Reading a nanobody interface through its substitutions

The target is a 4'-phosphopantetheinyl transferase domain-containing protein from Agaricomycetes.

Target sequence: MTILGIGVDLVHIPRIAALISRRTEAKFAAKILSRVEYAQWNALRQSASTSPFAPAVGEGGGESQKNYESKEFGSAHPTQPEIEAARVRFLAVRWGVKEAAYKAMYPYARATWKELSYTSLTATSKPRVEYLPTRSSPDRMENKIGNLHVSVSHDGEYVYASVLAESAS

Starting nanobody, numbered sequentially rather than by an antibody scheme: QVQLVEYGGGSVQAGGYLRLSCVASGSTSSILLMGWYRQAPGKERELVASIFSGGRTNYADSVKGRFTISRDNAKNTVYLQMNSLKPEDTAVYYCAAILDDGAFRTYWGQGTQVTVSS

Structure prediction before any mutation:
């Protein structure tokens, strides 16, 4: 294993909130999130429950269908302000992770926001940063990028991300 | 920590149906959103359907009216009922969970193959 670099980033969450307020939230999210991340972020919203199917349990099922819901999955129903805060935190974490990833990969790769995703593809529950370059060439330095290991910590209004990049070979 | 296991994948002919299930275990009280994503060879993983802790659901336009996401909180299980299946629905289907644990970690299952033949 060869370490290509280590990157860190410290994010003050109110700074992210301020960036959002100067442009639409959706435009900011579309800039920094991959397609999968954007879909996840977009799903973090509460809307009118007029879907003909999703919480239909509450319609006819509330009285005849029984509430078999346990409290283990989302035991508390978050308020609208809590959802809005969660959406900002989601963005702040991905901002910090991607800034740290860029620093760890430079100069071997100059990844864009959309080429990076903060996800895990394994059942081990250890998160990873996925790097999927959109322009490929067998001879580019980006082919030297192997695993991107990530750790995120948070305290109060701050998010701290660290990324270690190892070589493919 | 959260573990996700998918069940129910397989092969069907166009127009058929399948039901996927995803059983969550571990620290499930932190789950804010669960959903189904799919990835066809050479394509990016895309959202199929999601269910928010408050019960709200979302669907990709390509599956609206054909797929239904639902949950059984007593079993910590989320289901995807897939009706009127088309060859373009062929993909590996992944269950995913987003936690509100400050780091907003995302957990994925191992995936289950769905193949729809014409």
């Amino acid at each position: 294993m060869t370490i290509l670099g280590i990157g860190v980033d410290l994010v003050h969450i109110p700074r992210i909130a301020a960036l959002i307020s100067r442009r639409t939230e959706a435009k900011f999210a579309a800039k920094i999130l991959s397609r999968v991340e954007y879909a996840q972020w977009n799903a973090l919203r509460q809307s009118a429950s007029t879907s003909p199917f999703a919480p239909a349990v509450g319609e006819g099922g509330g009285e005849s269908q029984k509430n078999y819901e346990s409290k283990e999955f989302g035991s508390a129903h978050p308020t609208q302000p809590e959802i809005e805060a969660a959406r900002v935190r989601f963005l702040a974490v991905r901002w910090g992770v991607k800034e740290a990833a860029y620093k760890a990969m430079y100069p071997y790769a100059r990844a864009t926001w959309k080429e990076l995703s903060y996800t895990s593809l394994t059942a081990t529950s250890k998160p990873r940063v996925e790097y999927l370059p959109t322009r490929s060439s067998p001879d580019r330095m980006e082919n030297k990028i192997g695993n991107l290991h990530v750790s995120v910590s948070h305290d109060g209004e701050y998010v701290y991300a660290s990324v270690l990049a190892e070589s493919a070979s | 920590q959260v573990q996700l296991v998918e069940y129910g994948g397989g092969s069907v002919q166009a127009g058929g149906y399948l039901r996927l299930s995803c059983v969550a275990s571990g620290s499930t009280s932190s789950i804010l959103l669960m959903g189904w994503y799919r990835q066809a060879p050479g394509k990016e993983r895309e959202l199929v359907a999601s269910i928010f802790s408050g019960g709200r659901t979302n669907y990709a336009d390509s599956v609206k009216g054909r797929f239904t996401i639902s949950r059984d909180n007593a079993k910590n299980t989320v289901y995807l009922q897939m009706n009127s299946l088309k060859p373009e629905d062929t993909a590996v289907y992944y269950c995913a969970a987003i936690l509100d644990d400050g780091a907003f970690r995302t957990y994925w299952g191992q995936g289950t193959q769905v193949t729809v033949s014409s």

All structures and binding changes here are computed predictions, not experimental observations.

Q: The first design changes the nanobody's L to I at position 32 and G to R at position 102. L32, in CDR1, rests against target L44, while G102, in CDR3, grazes target V93 and H154. Does predicted binding go down?

A: Yes, it drops, and the design has no reliable pose. Arginine may be too large for glycine's spot, but either substitution could be responsible. The starting nanobody remains the running best.

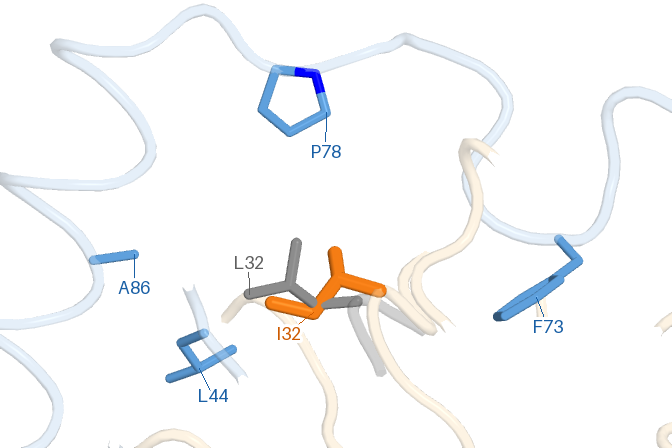
L to I at position 32, overlaid on the earlier pose near target L44 and F73, with the old side chain gray, the new one orange and target residues blue. Here and below, any dashes link polar atoms that lie close in one sampled model; a bond that most other predictions lack is treated as absent in the text.

Q: Next come F to M at position 52 and N to F at position 58, both in CDR2. F52 lies against target L44, P78 and I83, and N58 brushes target A43 and R45. Is predicted binding stronger or weaker?

A: Weaker, with no trustworthy pose. Flexible methionine may cover that hydrophobic patch less well than a flat ring, though the added bulk at 58 could also matter. Neither is kept.

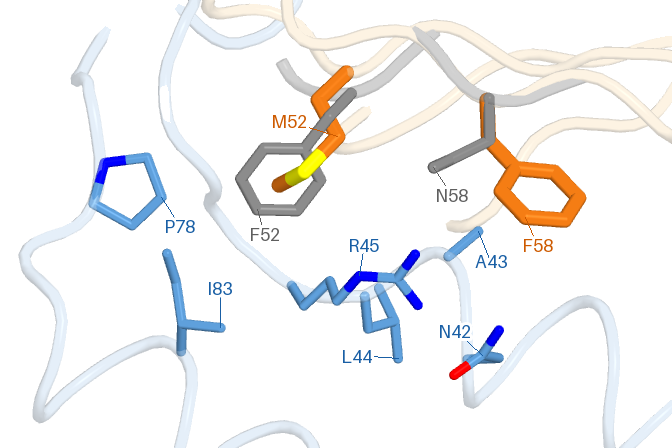
F to M at position 52 and N to F at position 58, overlaid near target L44, R45, P78 and I83.

Q: CDR3's I98 sits against target Q40. Rate I to L at position 98: is it predicted to help, hurt or be neutral?

A: It hurts, and the modelled placement becomes uncertain. The two side chains are the same size, so the fit probably depends on isoleucine's branching close to the backbone. I98 stays.

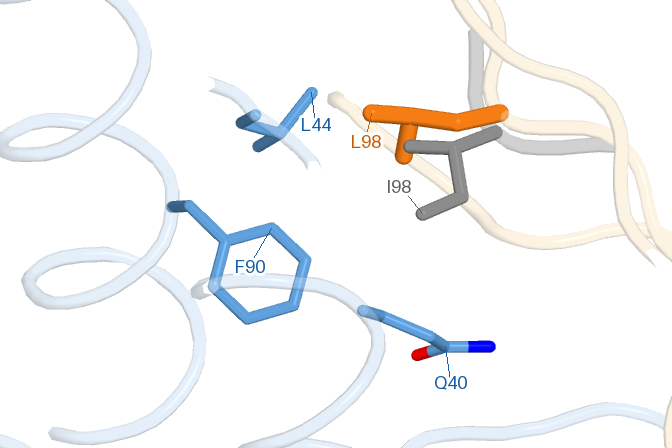
I to L at position 98, overlaid near target Q40, L44 and F90.

Q: T106, in CDR3, lightly touches target Q40, R94 and S120. If I introduce T to Y at position 106, does predicted binding fall?

A: Yes, and no convincing pose emerges. There may be too little room for an aromatic ring among these polar neighbors. The running best is unchanged.

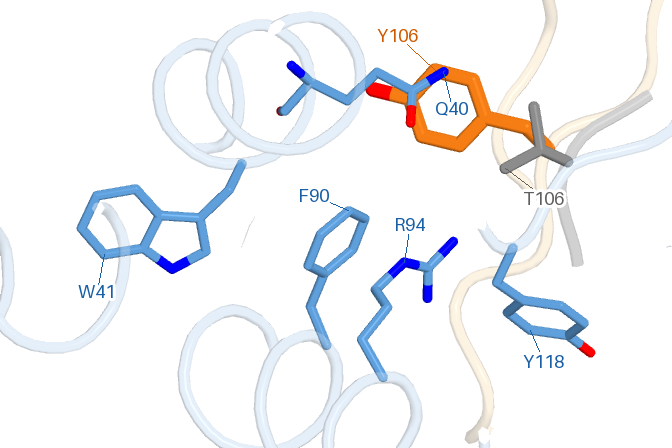
T to Y at position 106, overlaid near target Q40, R94 and Y118.

Q: This design combines G to N at position 54, R to S at position 56 and A to V at position 103. In CDR2, G54 skims target H77 and R56 skims target S47. In CDR3, A103 contacts target V152. Stronger or weaker in the prediction?

A: Much stronger, and it becomes the running best. N54 settles against target H77 and S56 against target Q46. V103 reaches target V93 as well as V152, and its backbone hydrogen-bonds to target R94. Valine plausibly fills a hydrophobic gap, but the three substitutions share the credit.

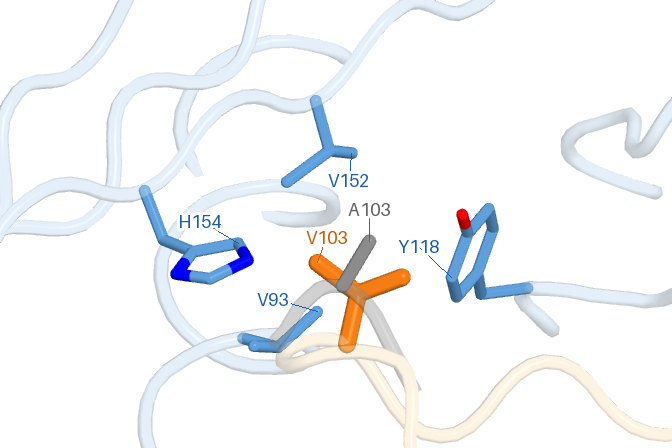
A to V at position 103, with target V93, V152 and H154.

Q: The nanobody's N54 now leans on target H77, while T106 contacts target Q40 and hydrogen-bonds through its backbone to target S120. Does the prediction rate N to S at position 54 plus T to S at position 106 as helpful, harmful or neutral?

A: Helpful, and both join the running best. The serines make only light contact, S54 with target Q46 and T50, and S106 with target Q40 and Y118 through S120. Nanobody T28 and S29 gain hydrogen bonds to target K71's backbone, while some framework contacts disappear. Smaller side chains may let the loops resettle, though the local contacts don't explain the gain.

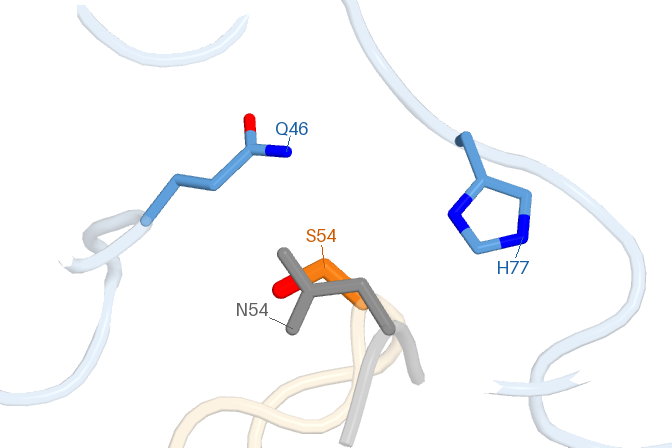
N to S at position 54, with target Q46 and H77.

Q: CDR3's R105 only grazes target Y118, P127 and V152. With R to S at position 105, does predicted binding go down?

A: No, it goes up, giving a new running best. S105 nestles against target P127 and the pose shifts. The bonds to target K71 vanish, but framework E44 regains a salt bridge with target R35. A long, charged side chain probably suits this largely nonpolar spot poorly.

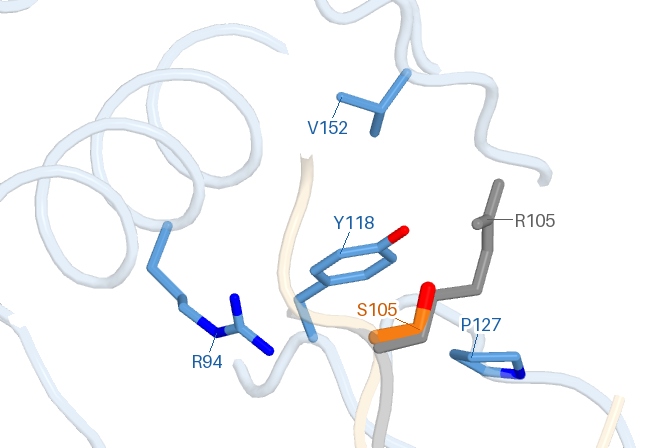
R to S at position 105, with target Y118, P127 and V152.

Q: Now take L to N at position 33, S to N at position 54 and D to R at position 101. In the running best, CDR1's L33 lies against target A43 and L44, S54 hydrogen-bonds to target A76's backbone, and CDR3's D101 brushes target H154. Is modelled binding stronger or weaker?

A: Much weaker, so none is kept. N33 and N54 hydrogen-bond to the backbones of target A43 and P78, respectively, but R101 finds no lasting partner. The pose shifts, parting nanobody F52 from target P78 and S56 from target H77. The new bonds apparently don't cover the losses, and this design alone cannot assign blame.

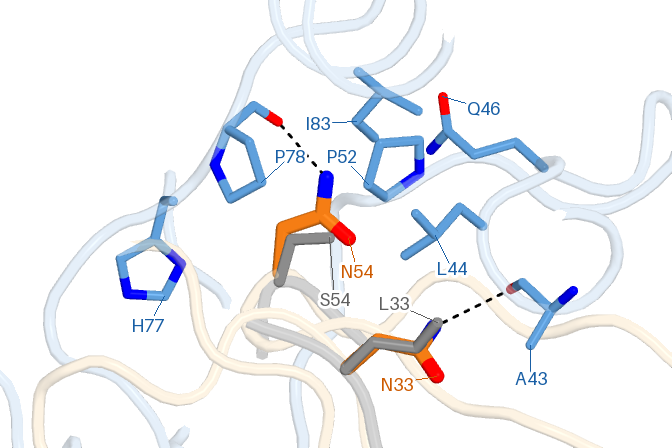
S to N at position 54 and L to N at position 33, with target A43, L44, H77 and P78.

Q: The nanobody's S56 hydrogen-bonds to target H77, and A96, at the base of CDR3, just reaches target Q40. Rate S to N at position 56 with A to Y at position 96: a predicted help, harm or neither?

A: A large harm, with no dependable pose. Asparagine may disrupt the hydrogen bond, or tyrosine may crowd the loop's base. Both are discarded.

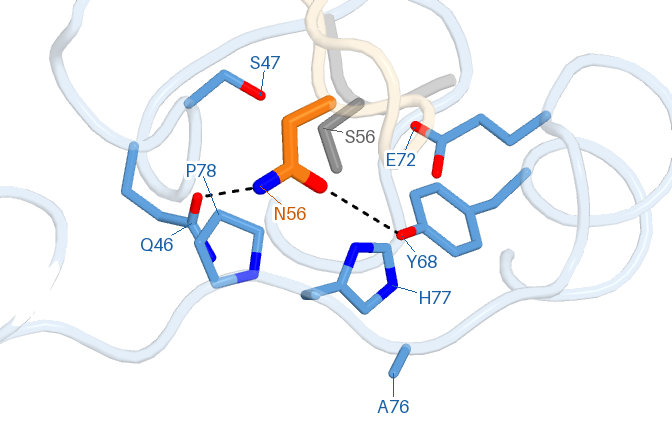
S to N at position 56, with target Q46, S47 and H77.

Q: The nanobody's S54 rests on target A76 and bonds to its backbone. Does S to N at position 54, on its own, lower predicted binding?

A: No, it holds about steady, and the running best keeps serine. N54 makes only glancing contacts, including target Q46 and H77. The pose shifts, trading some framework contacts for CDR1 contacts. Either small polar residue seems acceptable, which hints that the earlier two-serine gain owed more to position 106.

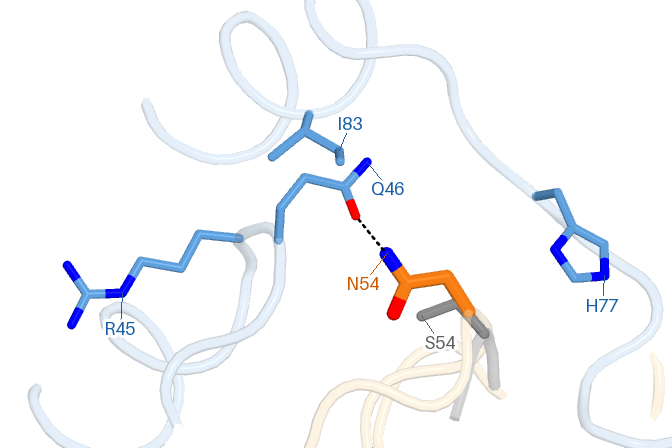
S to N at position 54, with target R45, Q46, H77 and I83.

Q: Another design joins S to N at position 54, D to W at position 100 and D to R at position 101. S54 bonds to target A76, while CDR3's D100 contacts target E72 and D101 skims target H154. Stronger or weaker, as computed?

A: Far weaker, so the running best stands. The nanobody adopts a different pose, with N54 on target T50, W100 on target H77, P78 and E82, and R101 without a stable contact. Since N54 is tolerated alone, the CDR3 substitutions are the likelier cause.

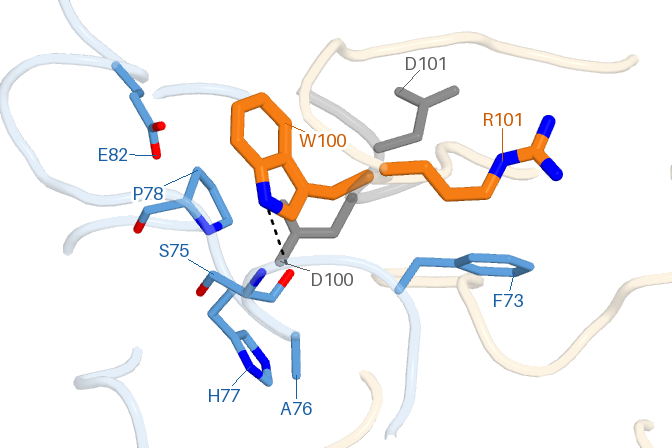
D to W at position 100 and D to R at position 101, with target H77, P78 and E82.

Q: Y107, in CDR3, lies across target S120, K126 and P127. Is Y to K at position 107 predicted to help, hurt or make no difference?

A: It hurts badly and is dropped. K107 hydrogen-bonds to target S125's backbone, but the pose shifts and nanobody S54, N58 and S106 each lose a hydrogen bond. Lysine probably cannot replace the ring's broad surface, and its charge may sit poorly near target K126.

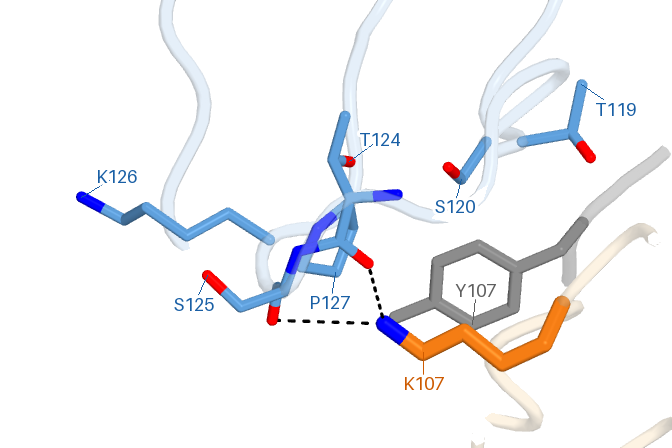
Y to K at position 107, with target S120, S125, K126 and P127.

Q: The nanobody's L33 covers target A43 and L44. If I introduce only L to N at position 33, does predicted binding go down?

A: Yes, so leucine stays. N33 still touches both residues and adds a hydrogen bond to target A43's backbone, yet nanobody F52 loses target P78, and S54 and S106 each lose a hydrogen bond. This nonpolar patch seems to prefer a hydrophobic partner.

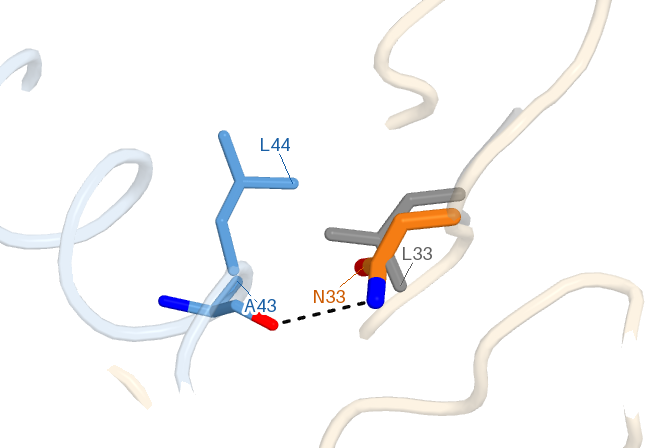
L to N at position 33, with target A43 and L44.

Q: The nanobody's D101 makes only faint contact with target H154. Pick the word for predicted binding with D to R at position 101 alone: stronger or weaker?

A: Weaker, by a wide margin, and it is not kept. The pose changes and R101 has no consistent partner. The contacts don't explain this, but the loop binds near target R89 and R94, where a positive charge may be repelled. This substitution could account for much of the loss in both earlier designs containing it.

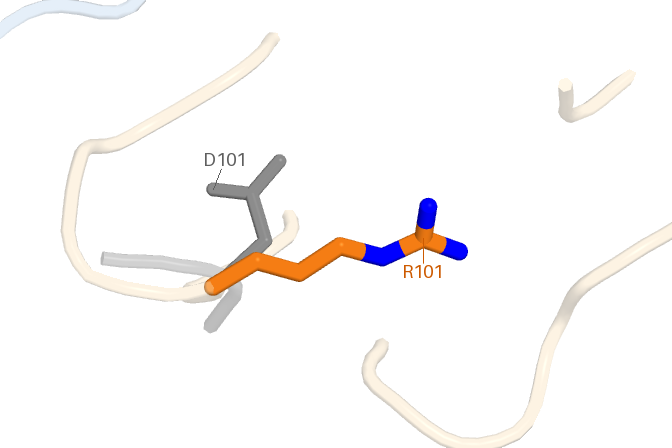
D to R at position 101, with no target residue close enough to draw.

Q: CDR2's Y59 hydrogen-bonds through its backbone to target R45. Rate the predicted effect of Y to D at position 59: helps, hurts or neutral?

A: Neutral, leaving the running best in place. D59 only brushes target R45, and nanobody N58 moves a hydrogen bond from target S47 to A48. The tyrosine ring probably contributes little to this interface.

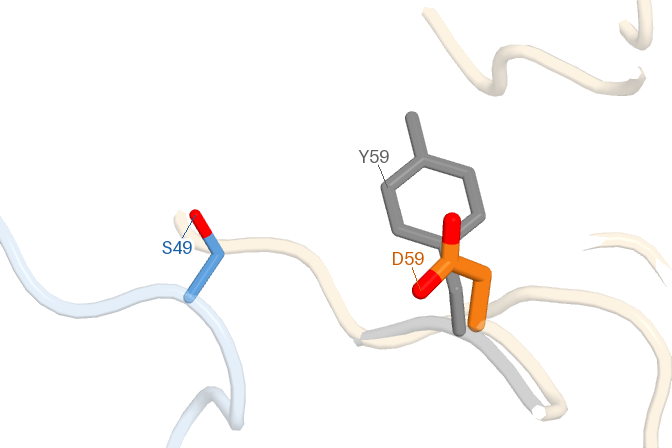
Y to D at position 59, with target S49.

Q: Consider L to I at position 32, L to N at position 33 and D to R at position 101. L32 now rests on target F73, L33 on target A43 and L44, and D101 grazes target H154. Does modelled binding drop?

A: Yes, sharply, and no credible pose remains. N33 and R101 are each unfavorable alone, so this says little about I32. None is carried forward.

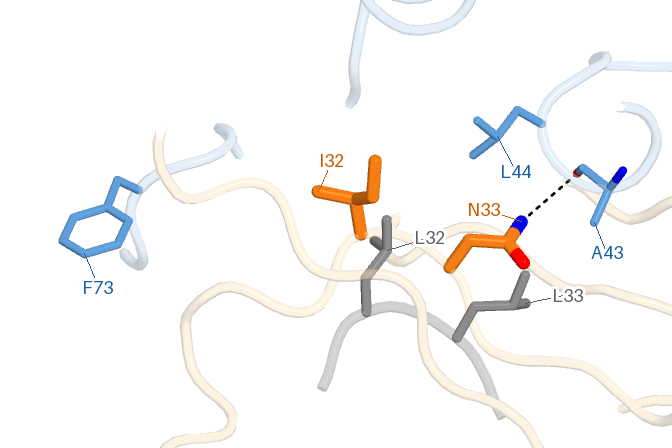
L to N at position 33 and L to I at position 32, with target A43, L44 and F73.

Q: This design pairs L to I at position 32 with D to W at position 100. L32 contacts target F73, and D100 contacts target E72. Is predicted binding stronger or weaker?

A: Much weaker, and the running best holds. In a different pose, I32 merely skims target S47 and A76, while W100 lies on target A76, H77, P78 and E82. The large ring may favor a poorer arrangement, but neither substitution is tested alone.

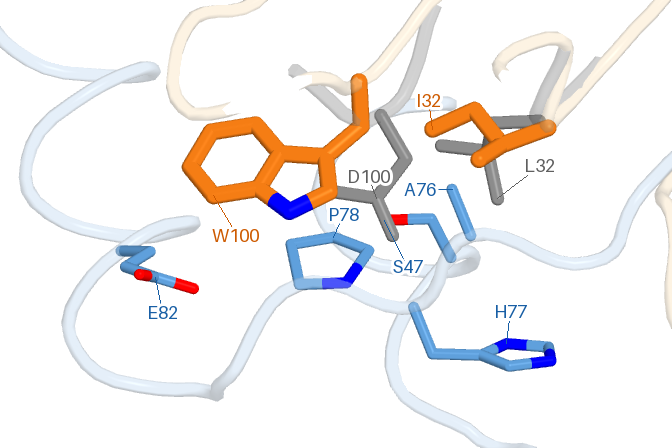
D to W at position 100 and L to I at position 32, with target A76, H77, P78 and E82.

The best design overall carries G to S at position 54, R to S at position 56, A to V at position 103, R to S at position 105 and T to S at position 106. It is predicted to bind far better than the start, with a confidently modelled interface.

Final nanobody: QVQLVEYGGGSVQAGGYLRLSCVASGSTSSILLMGWYRQAPGKERELVASIFSSGSTNYADSVKGRFTISRDNAKNTVYLQMNSLKPEDTAVYYCAAILDDGVFSSYWGQGTQVTVSS

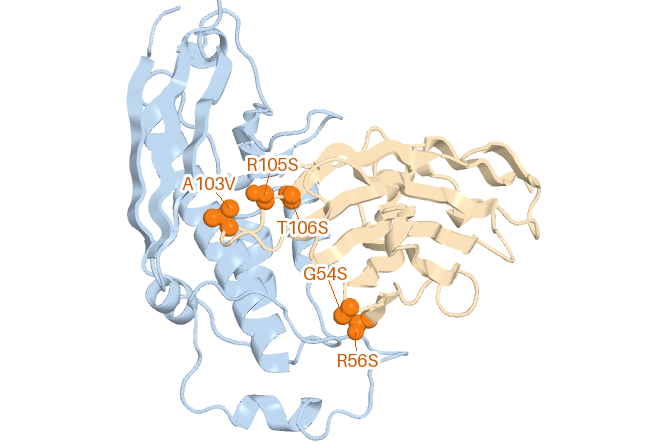
The final complex, with the target pale blue, the nanobody pale orange and side chains that differ from the start as orange spheres.

The predictions favor a CDR3 that mixes hydrophobic side chains with small polar ones. Nanobody I98 meets target Q40 and L44, V103 meets target V93 and V152, and F104, never varied, covers target A86, R89 and F90. Serine suits position 105 beside target P127, and position 106, where it hydrogen-bonds to target Q40, R94 and T119. Position 107 favors its aromatic ring against target K126 and P127.

Elsewhere, the favored design keeps L33 on target A43 and L44, F52 on target P78 and I83, and small polar residues at 54 and 56 facing target A76 and H77. The framework contributes too, with E44 pairing with target R35 and W108 contacting target V36 and L121. Position 59 looks tolerant.

The predictions argue most against positive charge at nanobody positions 101 and 107, and also against arginine at 105, asparagine at 33, leucine at 98 and tyrosine at 106. Isoleucine at 32 and bulky additions at 58, 96, 100 and 102 are suspect, but appear only in combinations. On this target, preserving hydrophobic contacts is predicted to matter more than adding a hydrogen bond.